# Fitting an antibody to a bacterial thioredoxin-like protein

How does an antibody grip a surface where charged and greasy side chains lie side by side? That was the problem posed by a bacterial thioredoxin-like fold domain-containing protein. Its binding site mixed lysines, phenylalanines and a histidine on a helical face, with a strand running alongside.

The target sequence: MVEIKIFGKKNCAKCQTTKNKFHFFLKEWKVSDKVKVSFYDMDTVDGLAEGAFYGVGEVPTSILEKDGREEARWTGEVPKSEDFKKYLRERP

The starting antibody Fv: VH: EVKLEESGGGLVQPGGSMKLSCAASGFTFSLYEMDWVRQSPEKGLEWVAEIESKSFNYATNYAESVKGRFTISRDDSRSVVYLQMNNLKPEDTGIYYCTGNYFEYWGQGTTLTVSS VL: DIVLTQSPASLAVSLGQRATISCRASESVTDDEISFMNWFQQKAGQPPKFLIYAASRLESGVPARFSGSGSGTDFSLIIHPVEEDDTAVYFCQQSFQNPVTFGGGTKLEIK

Folding the sequences together gives this model.
């Protein structure tokens, strides 16, 4: 089970681009049923709590987990398209 | 087959209120973000509001022209998205489309006319 | 807001010929080789229909005579060969940044 955790804010352009890139690749590779995406709004109590648990200090931060184990993390940046290929297309 | 069906449009005076509904079927509604897009001869296609799925904490966003006047909401158990529109202005006149899954699915639209 | 400018506003094309519709964005809608530019077709009395995503990817069920190209700020929708069923208004849309915005539309008529 692949899970993506995106930590961000509503008024954050990079956060929106990150979310949109995940949606694009999930559609492109037809893996929407194999990958769970969760967006955590760091302006909410629940989002802050989840961010603290994962040690998130800036937005956007994206964390990819496979079977509950962290496989990759992108801090303060939009993940590169090659990273999506590496973790979602070739290793779903 | 995916279906989105809007209802609730009509004629209303400036300053009035109206609530639109969009009934969805043929897909797992709770997994997808939903939007309202309106169309008028003067402004063309204009995004109005979005509401994310539960996974995205039902986050909402609004076009600046409707902030504070419009409220988008959803009921996942009934597969319906709503748009409450208050303090309506002539500029709000148009056809209102319900859309889903990042604009892949569209309803037939419901017409709102705001006129004295 | 990212402004999308379509050209021409209208065009008339003979059956079997090529129609080319342009869309220019006020700022780039491309990130790392992915262009967040979509195209929609709207026939009279109908809602918009999704045709192309990511500038060049055809939505399922869309005929291969539709194609898209471009990156950054300059994008094109090409219909070749044009058929009678293609009479519609065509819209570009960026989904790169909020608010999502649409072009003004291009009306295609078949001679």
């Amino acid at each position: 089970m692949v899970e993506i955790k995106i930590f961000g804010k509503k008024n954050c352009a990079k956060c929106q681009t990150t979310k949109n890139k995940f949606h694009f690749f999930l559609k492109e590779w037809k893996v929407s049923d194999k990958v769970k995406v969760s967006f955590y709004d760091m302006d909410t109590v629940d989002g802050l709590a989840e961010g603290a648990f994962y040690g998130v200090g800036e937005v956007p931060t994206s964390i990819l987990e496979k079977d509950g184990r962290e496989e990759a993390r992108w801090t303060g940046e939009v993940p590169k398209s090659e990273d999506f290929k590496k973790y979602l297309r070739e290793r779903p | 087959e995916v279906k989105l069906e809007e209802s609730g449009g009509g004629l209303v005076q400036p300053g009035g209120s109206m609530k639109l509904s969009c009934a969805a079927s043929g897909f797992t509604f709770s997994l997808y973000e939903m939007d309202w897009v309106r169309q008028s001869p003067e402004k063309g296609l204009e995004w109005v509001a979005e509401i994310e799925s539960k996974s995205f904490n039902y986050a909402t966003n609004y076009a600046e022209s409707v902030k504070g006047r419009f409220t988008i909401s959803r009921d996942d158990s009934r597969s319906v998205v709503y748009l409450q529109m208050n303090n309506l202005k002539p500029e709000d006149t148009g056809i209102y489309y319900c859309t889903g899954n990042y604009f892949e699915y569209w309803g037939q639209g419901t017409t709102l006319t705001v006129s004295s | 807001d990212i402004v999308l400018t379509q050209s021409p506003a209208s065009l008339a094309v003979s059956l079997g010929q090529r129609a080319t519709i342009s869309c220019r964005a006020s700022e780039s809608v491309t990130d790392d080789e992915i262009s967040f530019m979509n195209w929609f077709q709207q026939k009279a009395g109908q809602p918009p229909k999704f045709l192309i995503y990511a500038a060049s990817r055809l939505e399922s069920g869309v005929p291969a005579r539709f194609s898209g190209s471009g990156s950054g700020t300059d994008f094109s929708l090409i219909i070749h060969p044009v058929e009678e069923d293609d009479t519609a208004v065509y819209f570009c849309q960026q989904s790169f940044q909020n608010p999502v915005t649409f072009g003004g539309g291009t009306k295609l008529e078949i001679k």

Antibody residues are marked HC for the heavy chain or LC for the light chain, with numbering sequential along each chain; unmarked residues belong to the target. Every structure and every effect on binding described here came from computation, not from experiment. Each round tested a mutation on the current lead, which at first was the starting antibody.

## 1. LC F36P

We began in CDR-L1, where LC F36 rested against K21 and F24 on the target's helix. With proline there, the antibody was expected to be a weaker binder. No reliable pose emerged, so we could only infer that losing the aromatic ring, or constraining the backbone, was costly.

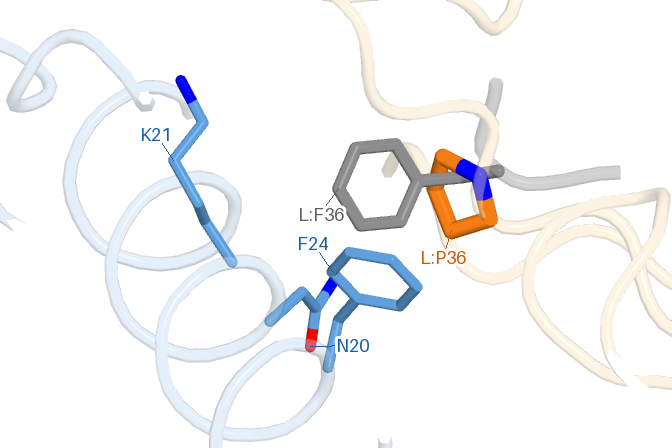
LC F36P near target N20, K21 and F24, with the old side chain in gray, the new one in orange and target residues in blue. In every panel, a dashed line is a polar contact in that particular model; the text counts only contacts that most of the models share.

## 2. LC D31R

In the same loop, LC D31 touched T17 and formed a salt bridge with K21. Arginine gave what was expected to be a much weaker binder. The model could not place it with confidence, but a positive charge facing a lysine would plausibly turn attraction into repulsion.

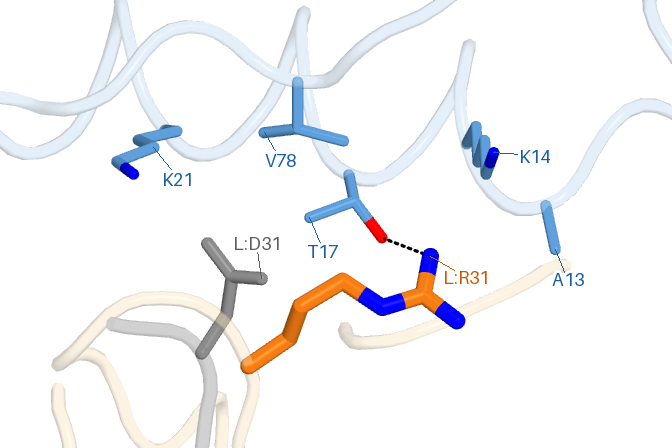
LC D31R near target A13, K14, T17, K21 and V78.

## 3. HC N57D

Over in CDR-H2, HC N57 hydrogen-bonded to the backbone of F39. Changing it to aspartate left predicted binding about the same, and the current lead stayed. The new side chain only grazed F39, suggesting that the original bond contributed little.

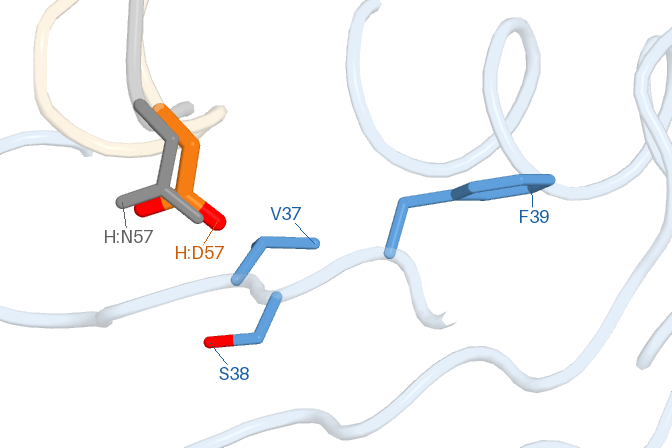
HC N57D near target V37, S38 and F39, with the old binder laid onto the new pose.

## 4. LC F96T

LC F96, in CDR-L3, leaned on T17. The threonine variant was expected to bind about as well as the current lead and was not kept. Its backbone hydrogen-bonded to T17, perhaps compensating for the lost ring.

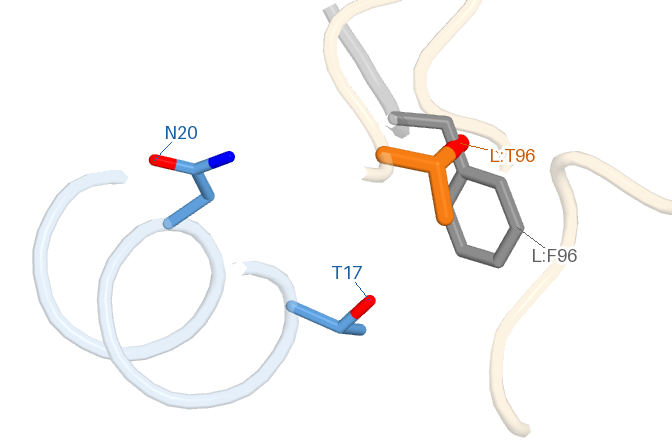
LC F96T near target T17 and N20.

## 5. HC F56V

HC F56 lay between helix and strand, touching K19, H23, V37 and F39. Valine made no real difference to predicted binding, so it was set aside.

The contacts did change. Valine lay along S38, F39 and Y40, HC E33 gained a salt bridge with K19, and HC N57 traded its F39 bond for one to D46. This alternative arrangement apparently made up for the smaller side chain.

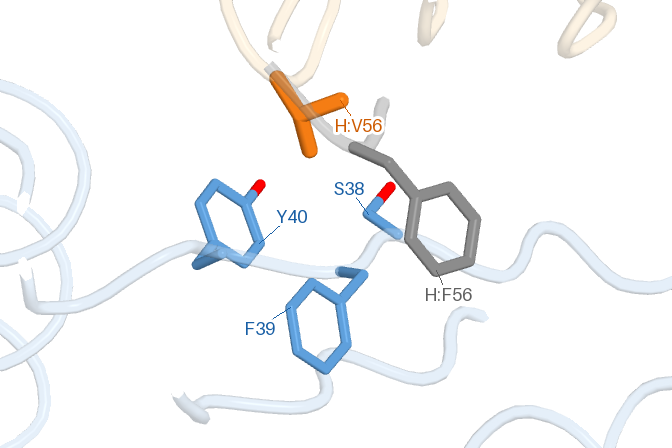
HC F56V near target S38, F39 and Y40, with the old binder laid onto the new pose.

## 6. LC D31G

Next, glycine replaced LC D31, the partner of T17 and K21. A weaker binder was expected, and the pose was again uncertain. Removing the charge hurt less than reversing it, which fitted the idea that K21 favored an acidic neighbor.

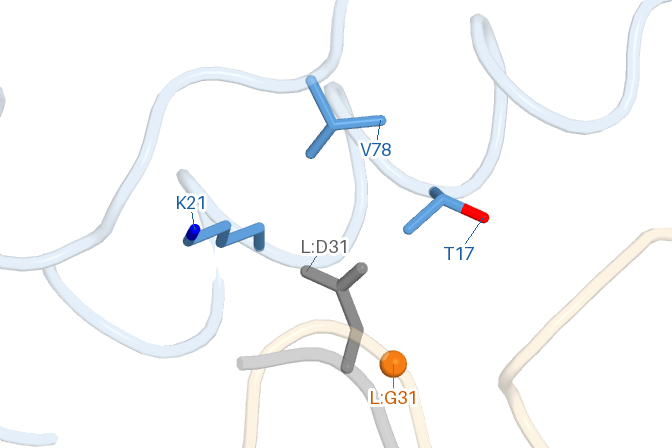
LC D31G near target T17, K21 and V78.

## 7. HC N57S

We returned to HC N57 and its bond to the F39 backbone, now with serine. Predicted binding was essentially unchanged, and so was the current lead. Serine made little contact with F39, while LC Q97 picked up contact with A13. As with aspartate, the F39 bond seemed dispensable.

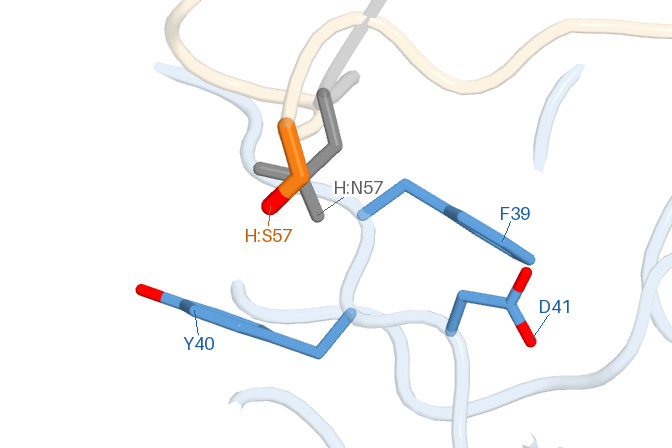
HC N57S near target F39, Y40 and D41.

## 8. HC E52R

HC E52, in CDR-H2, formed a salt bridge with K19. The arginine version was expected to be a weaker binder. Without a trustworthy pose the explanation remained tentative, but the mutation replaced a lysine's acidic partner with a like charge.

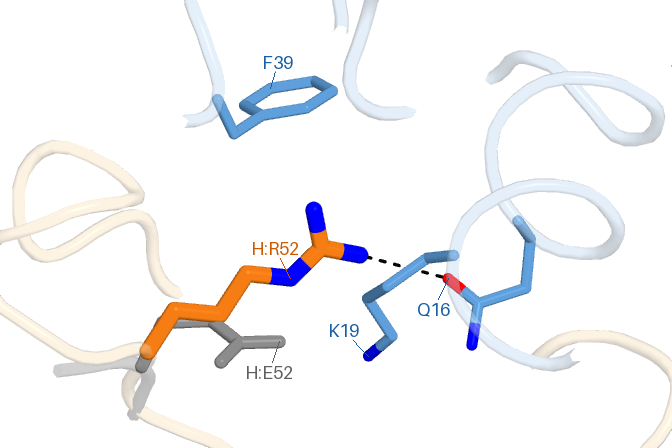
HC E52R near target Q16, K19 and F39.

## 9. LC F96K

Here LC F96, with its ring against T17, became lysine. This antibody was expected to be a stronger binder, and it became the current lead.

The lysine kept contact with T17, and its backbone hydrogen-bonded to T17 and N20. Elsewhere, HC N57 gained contact with S38 and LC D32 stopped nestling against S81. No salt bridge to the lysine appeared. Its long, flexible chain may have allowed both the packing seen with phenylalanine and the backbone bonding seen with threonine.

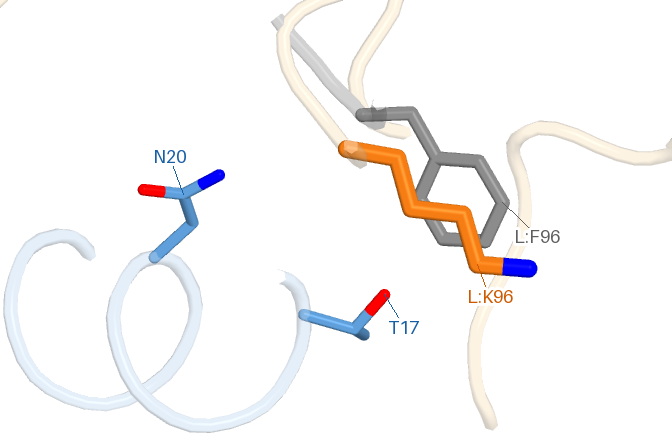
LC F96K near target T17 and N20.

## 10. LC F36Y

In the current lead, LC F36 now touched N20 and K21. Tyrosine added just a hydroxyl, yet the result was expected to be a weaker binder. Its ring met F24 instead, and LC E33 lost its contact with S81 and its salt bridge with K85. The extra polar bulk may have nudged the loop out of place.

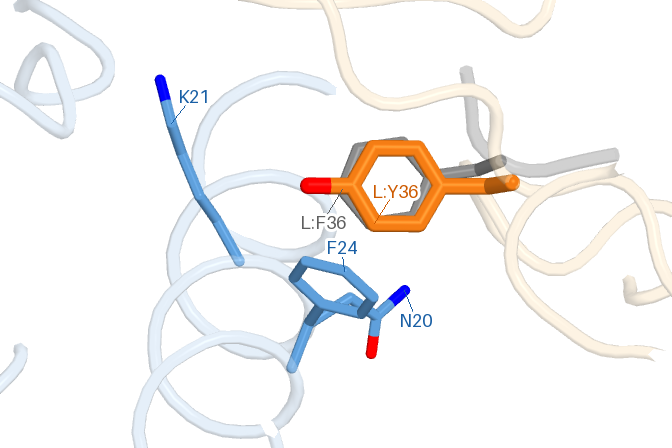
LC F36Y near target N20, K21 and F24.

## 11. LC F36I

Isoleucine was then tried at LC F36, still against N20 and K21. It too was expected to make a weaker binder. It reached only N20; LC D32 lost a salt bridge with K21, HC F56 a backbone bond with V37, and HC N57 its S38 contact. A branched side chain was apparently a poor substitute for a flat ring.

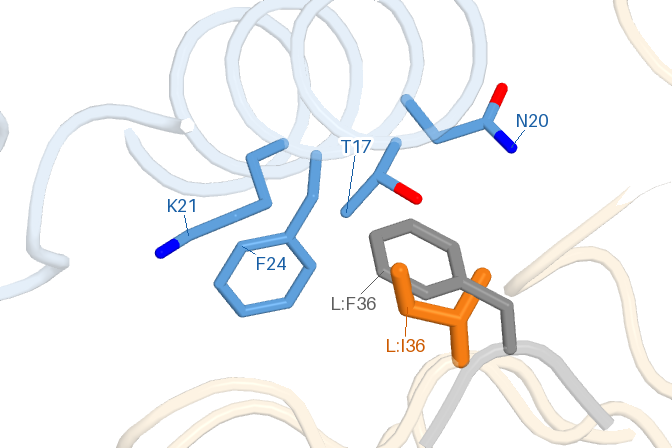
LC F36I near target T17, N20, K21 and F24.

## 12. HC E104F

In CDR-H3, HC E104 formed a salt bridge with K27. With phenylalanine, predicted binding held about level, and the mutation was not carried forward. Both the new ring and HC N101 lay against K27. A lysine has a hydrocarbon stem as well as a charged tip, so packing may have replaced the charge pair.

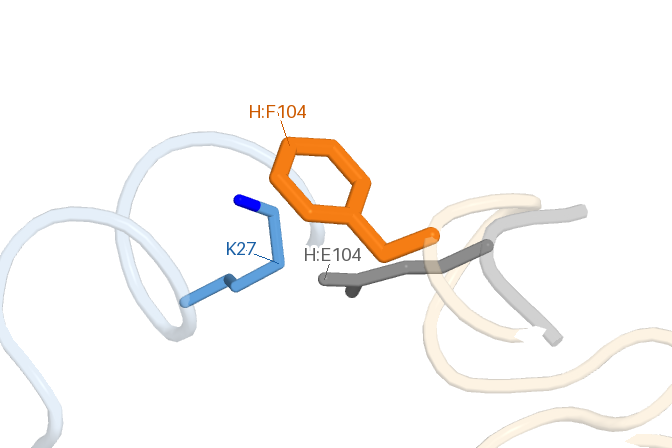
HC E104F near target K27.

## 13. HC E33D

HC E33, in CDR-H1, only brushed H23. Shortening it to aspartate produced what was expected to be a stronger binder, which took over as the current lead.

The aspartate hydrogen-bonded to H23, probably because the shorter chain positioned its carboxylate better. LC F36 regained F24, and LC Q97 bonded to T17 and the A13 backbone. These gains evidently outweighed losing the salt bridge from HC E50 to K19, the backbone bond from HC F56 to V37, and HC N57's contact with S38.

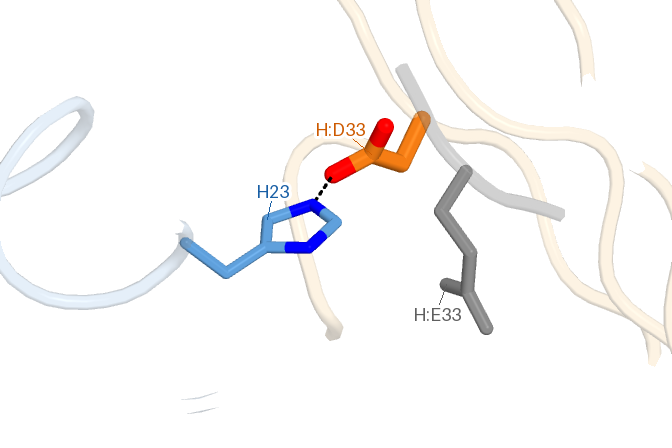
HC E33D near target H23.

## 14. LC F36I

With LC F36 back against K21 and F24, isoleucine was tested in this new setting. This time a much weaker binder was expected, and no dependable pose was found. Proline, tyrosine and isoleucine had all fallen short, suggesting a specific fit for phenylalanine.

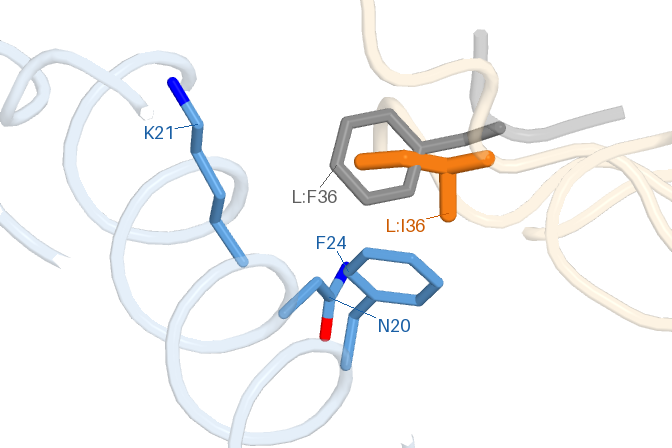
LC F36I near target N20, K21 and F24.

## 15. LC K96T

LC K96 lay against T17, its backbone bonded to N20. The threonine variant was expected to be a far weaker binder.

Threonine made only a backbone bond to T17. LC Q97 lost its bond to A13, HC S55 its backbone bond with V37, and HC F56 its contact with L26. New contacts from HC E50 and HC E52 to K19, and from HC S55 to V37, did not compensate. Threonine had matched phenylalanine in round 4, but it seemed unable to provide lysine's combination of packing and bonding.

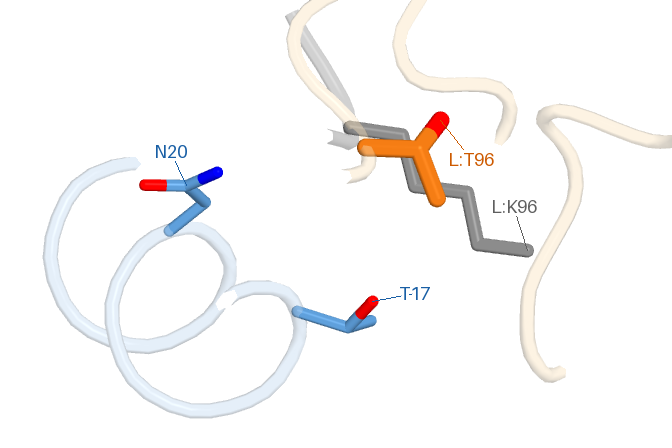
LC K96T near target T17 and N20.

## 16. HC E52I

By now HC E52 touched H23 as well as pairing with K19. Isoleucine was expected to yield a much weaker binder. It scarcely reached K19, and the links from HC S55 to V37 and HC F56 to L26 disappeared, although contacts formed with F39, K10 and H23. Taken with the arginine result, this pointed to a need for negative charge beside K19.

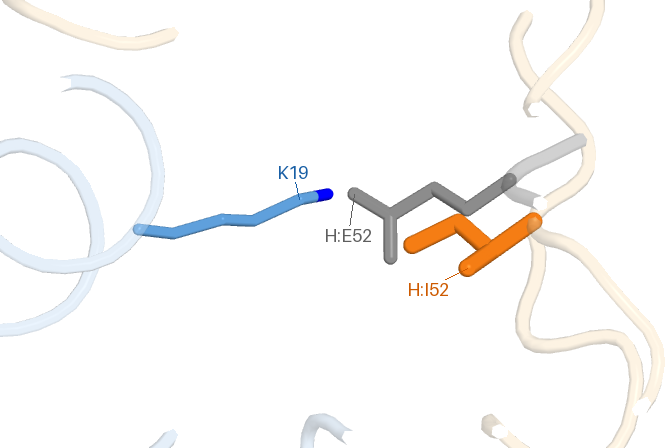
HC E52I near target K19, with the old binder laid onto the new pose.

## 17. HC Y102Q

HC Y102, in CDR-H3, hydrogen-bonded to N20 in the current lead. With glutamine, the antibody was expected to be a much stronger binder, and it became the current lead.

Glutamine bonded to the H23 backbone and lay against H23 and K27. HC F56 also gained contact with F22, and HC N57 bonded to K36. The slimmer, more flexible side chain probably let the heavy chain settle more snugly on the helix.

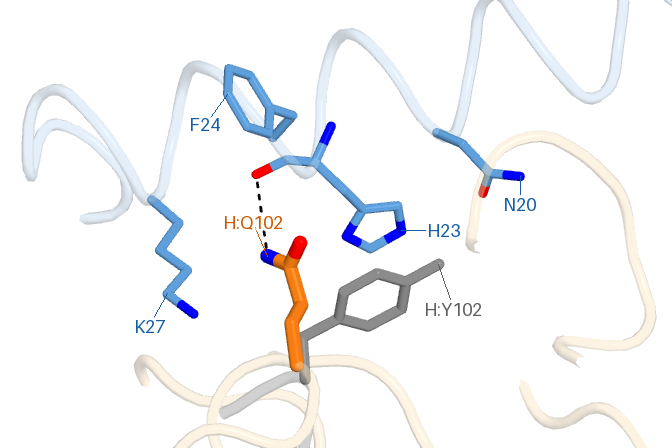
HC Y102Q near target N20, H23, F24 and K27.

## 18. HC F56L

HC F56 was now surrounded by K19, F22, H23, L26 and V37. Putting leucine there gave an antibody expected to be a far weaker binder, so it was dropped.

Leucine retained only H23 and V37, and HC N57 lost its bonds to K36 and the V37 backbone, while HC E104 gained packing with K27. Valine had been tolerated in round 5, but in an earlier design and with different contacts. In this arrangement, the full ring seemed necessary to fill the space.

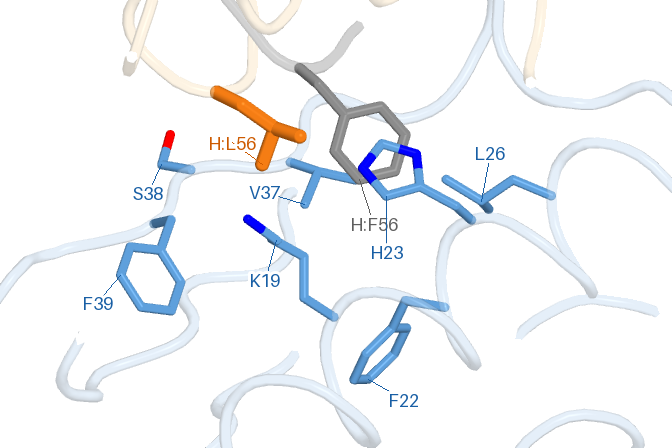
HC F56L near target K19, F22, H23, L26, V37, S38 and F39.

## What the target wanted from a binder

The best design came from round 17 and carried HC E33D/Y102Q with LC F96K. It had a confidently modelled interface and was expected to be a much stronger binder than the starting antibody.

Its sequence: VH: EVKLEESGGGLVQPGGSMKLSCAASGFTFSLYDMDWVRQSPEKGLEWVAEIESKSFNYATNYAESVKGRFTISRDDSRSVVYLQMNNLKPEDTGIYYCTGNQFEYWGQGTTLTVSS VL: DIVLTQSPASLAVSLGQRATISCRASESVTDDEISFMNWFQQKAGQPPKFLIYAASRLESGVPARFSGSGSGTDFSLIIHPVEEDDTAVYFCQQSKQNPVTFGGGTKLEIK

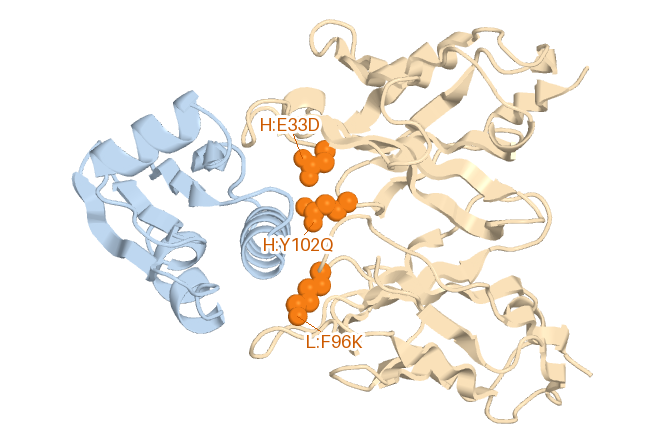
The final complex, with the target in pale blue, the binder in pale orange and the side chains that differ from the start as orange spheres.

The predictions favored acidic partners for two helix lysines: HC E52 for K19 and LC D31 for K21. They favored phenylalanine at LC 36, against K21 and F24, and in the final arrangement at HC 56, between helix and strand. Around H23, they preferred a short acid at HC 33 and glutamine at HC 102. At LC 96 they preferred lysine, which lay along T17 while its backbone bonded to N20.

HC 57 and HC 104 appeared more forgiving, though both were tested only in earlier designs. The changes to avoid, according to the predictions, were removing or reversing the charges facing K19 and K21, substituting even similar side chains for the two phenylalanines in the final design, and shortening LC K96 to threonine.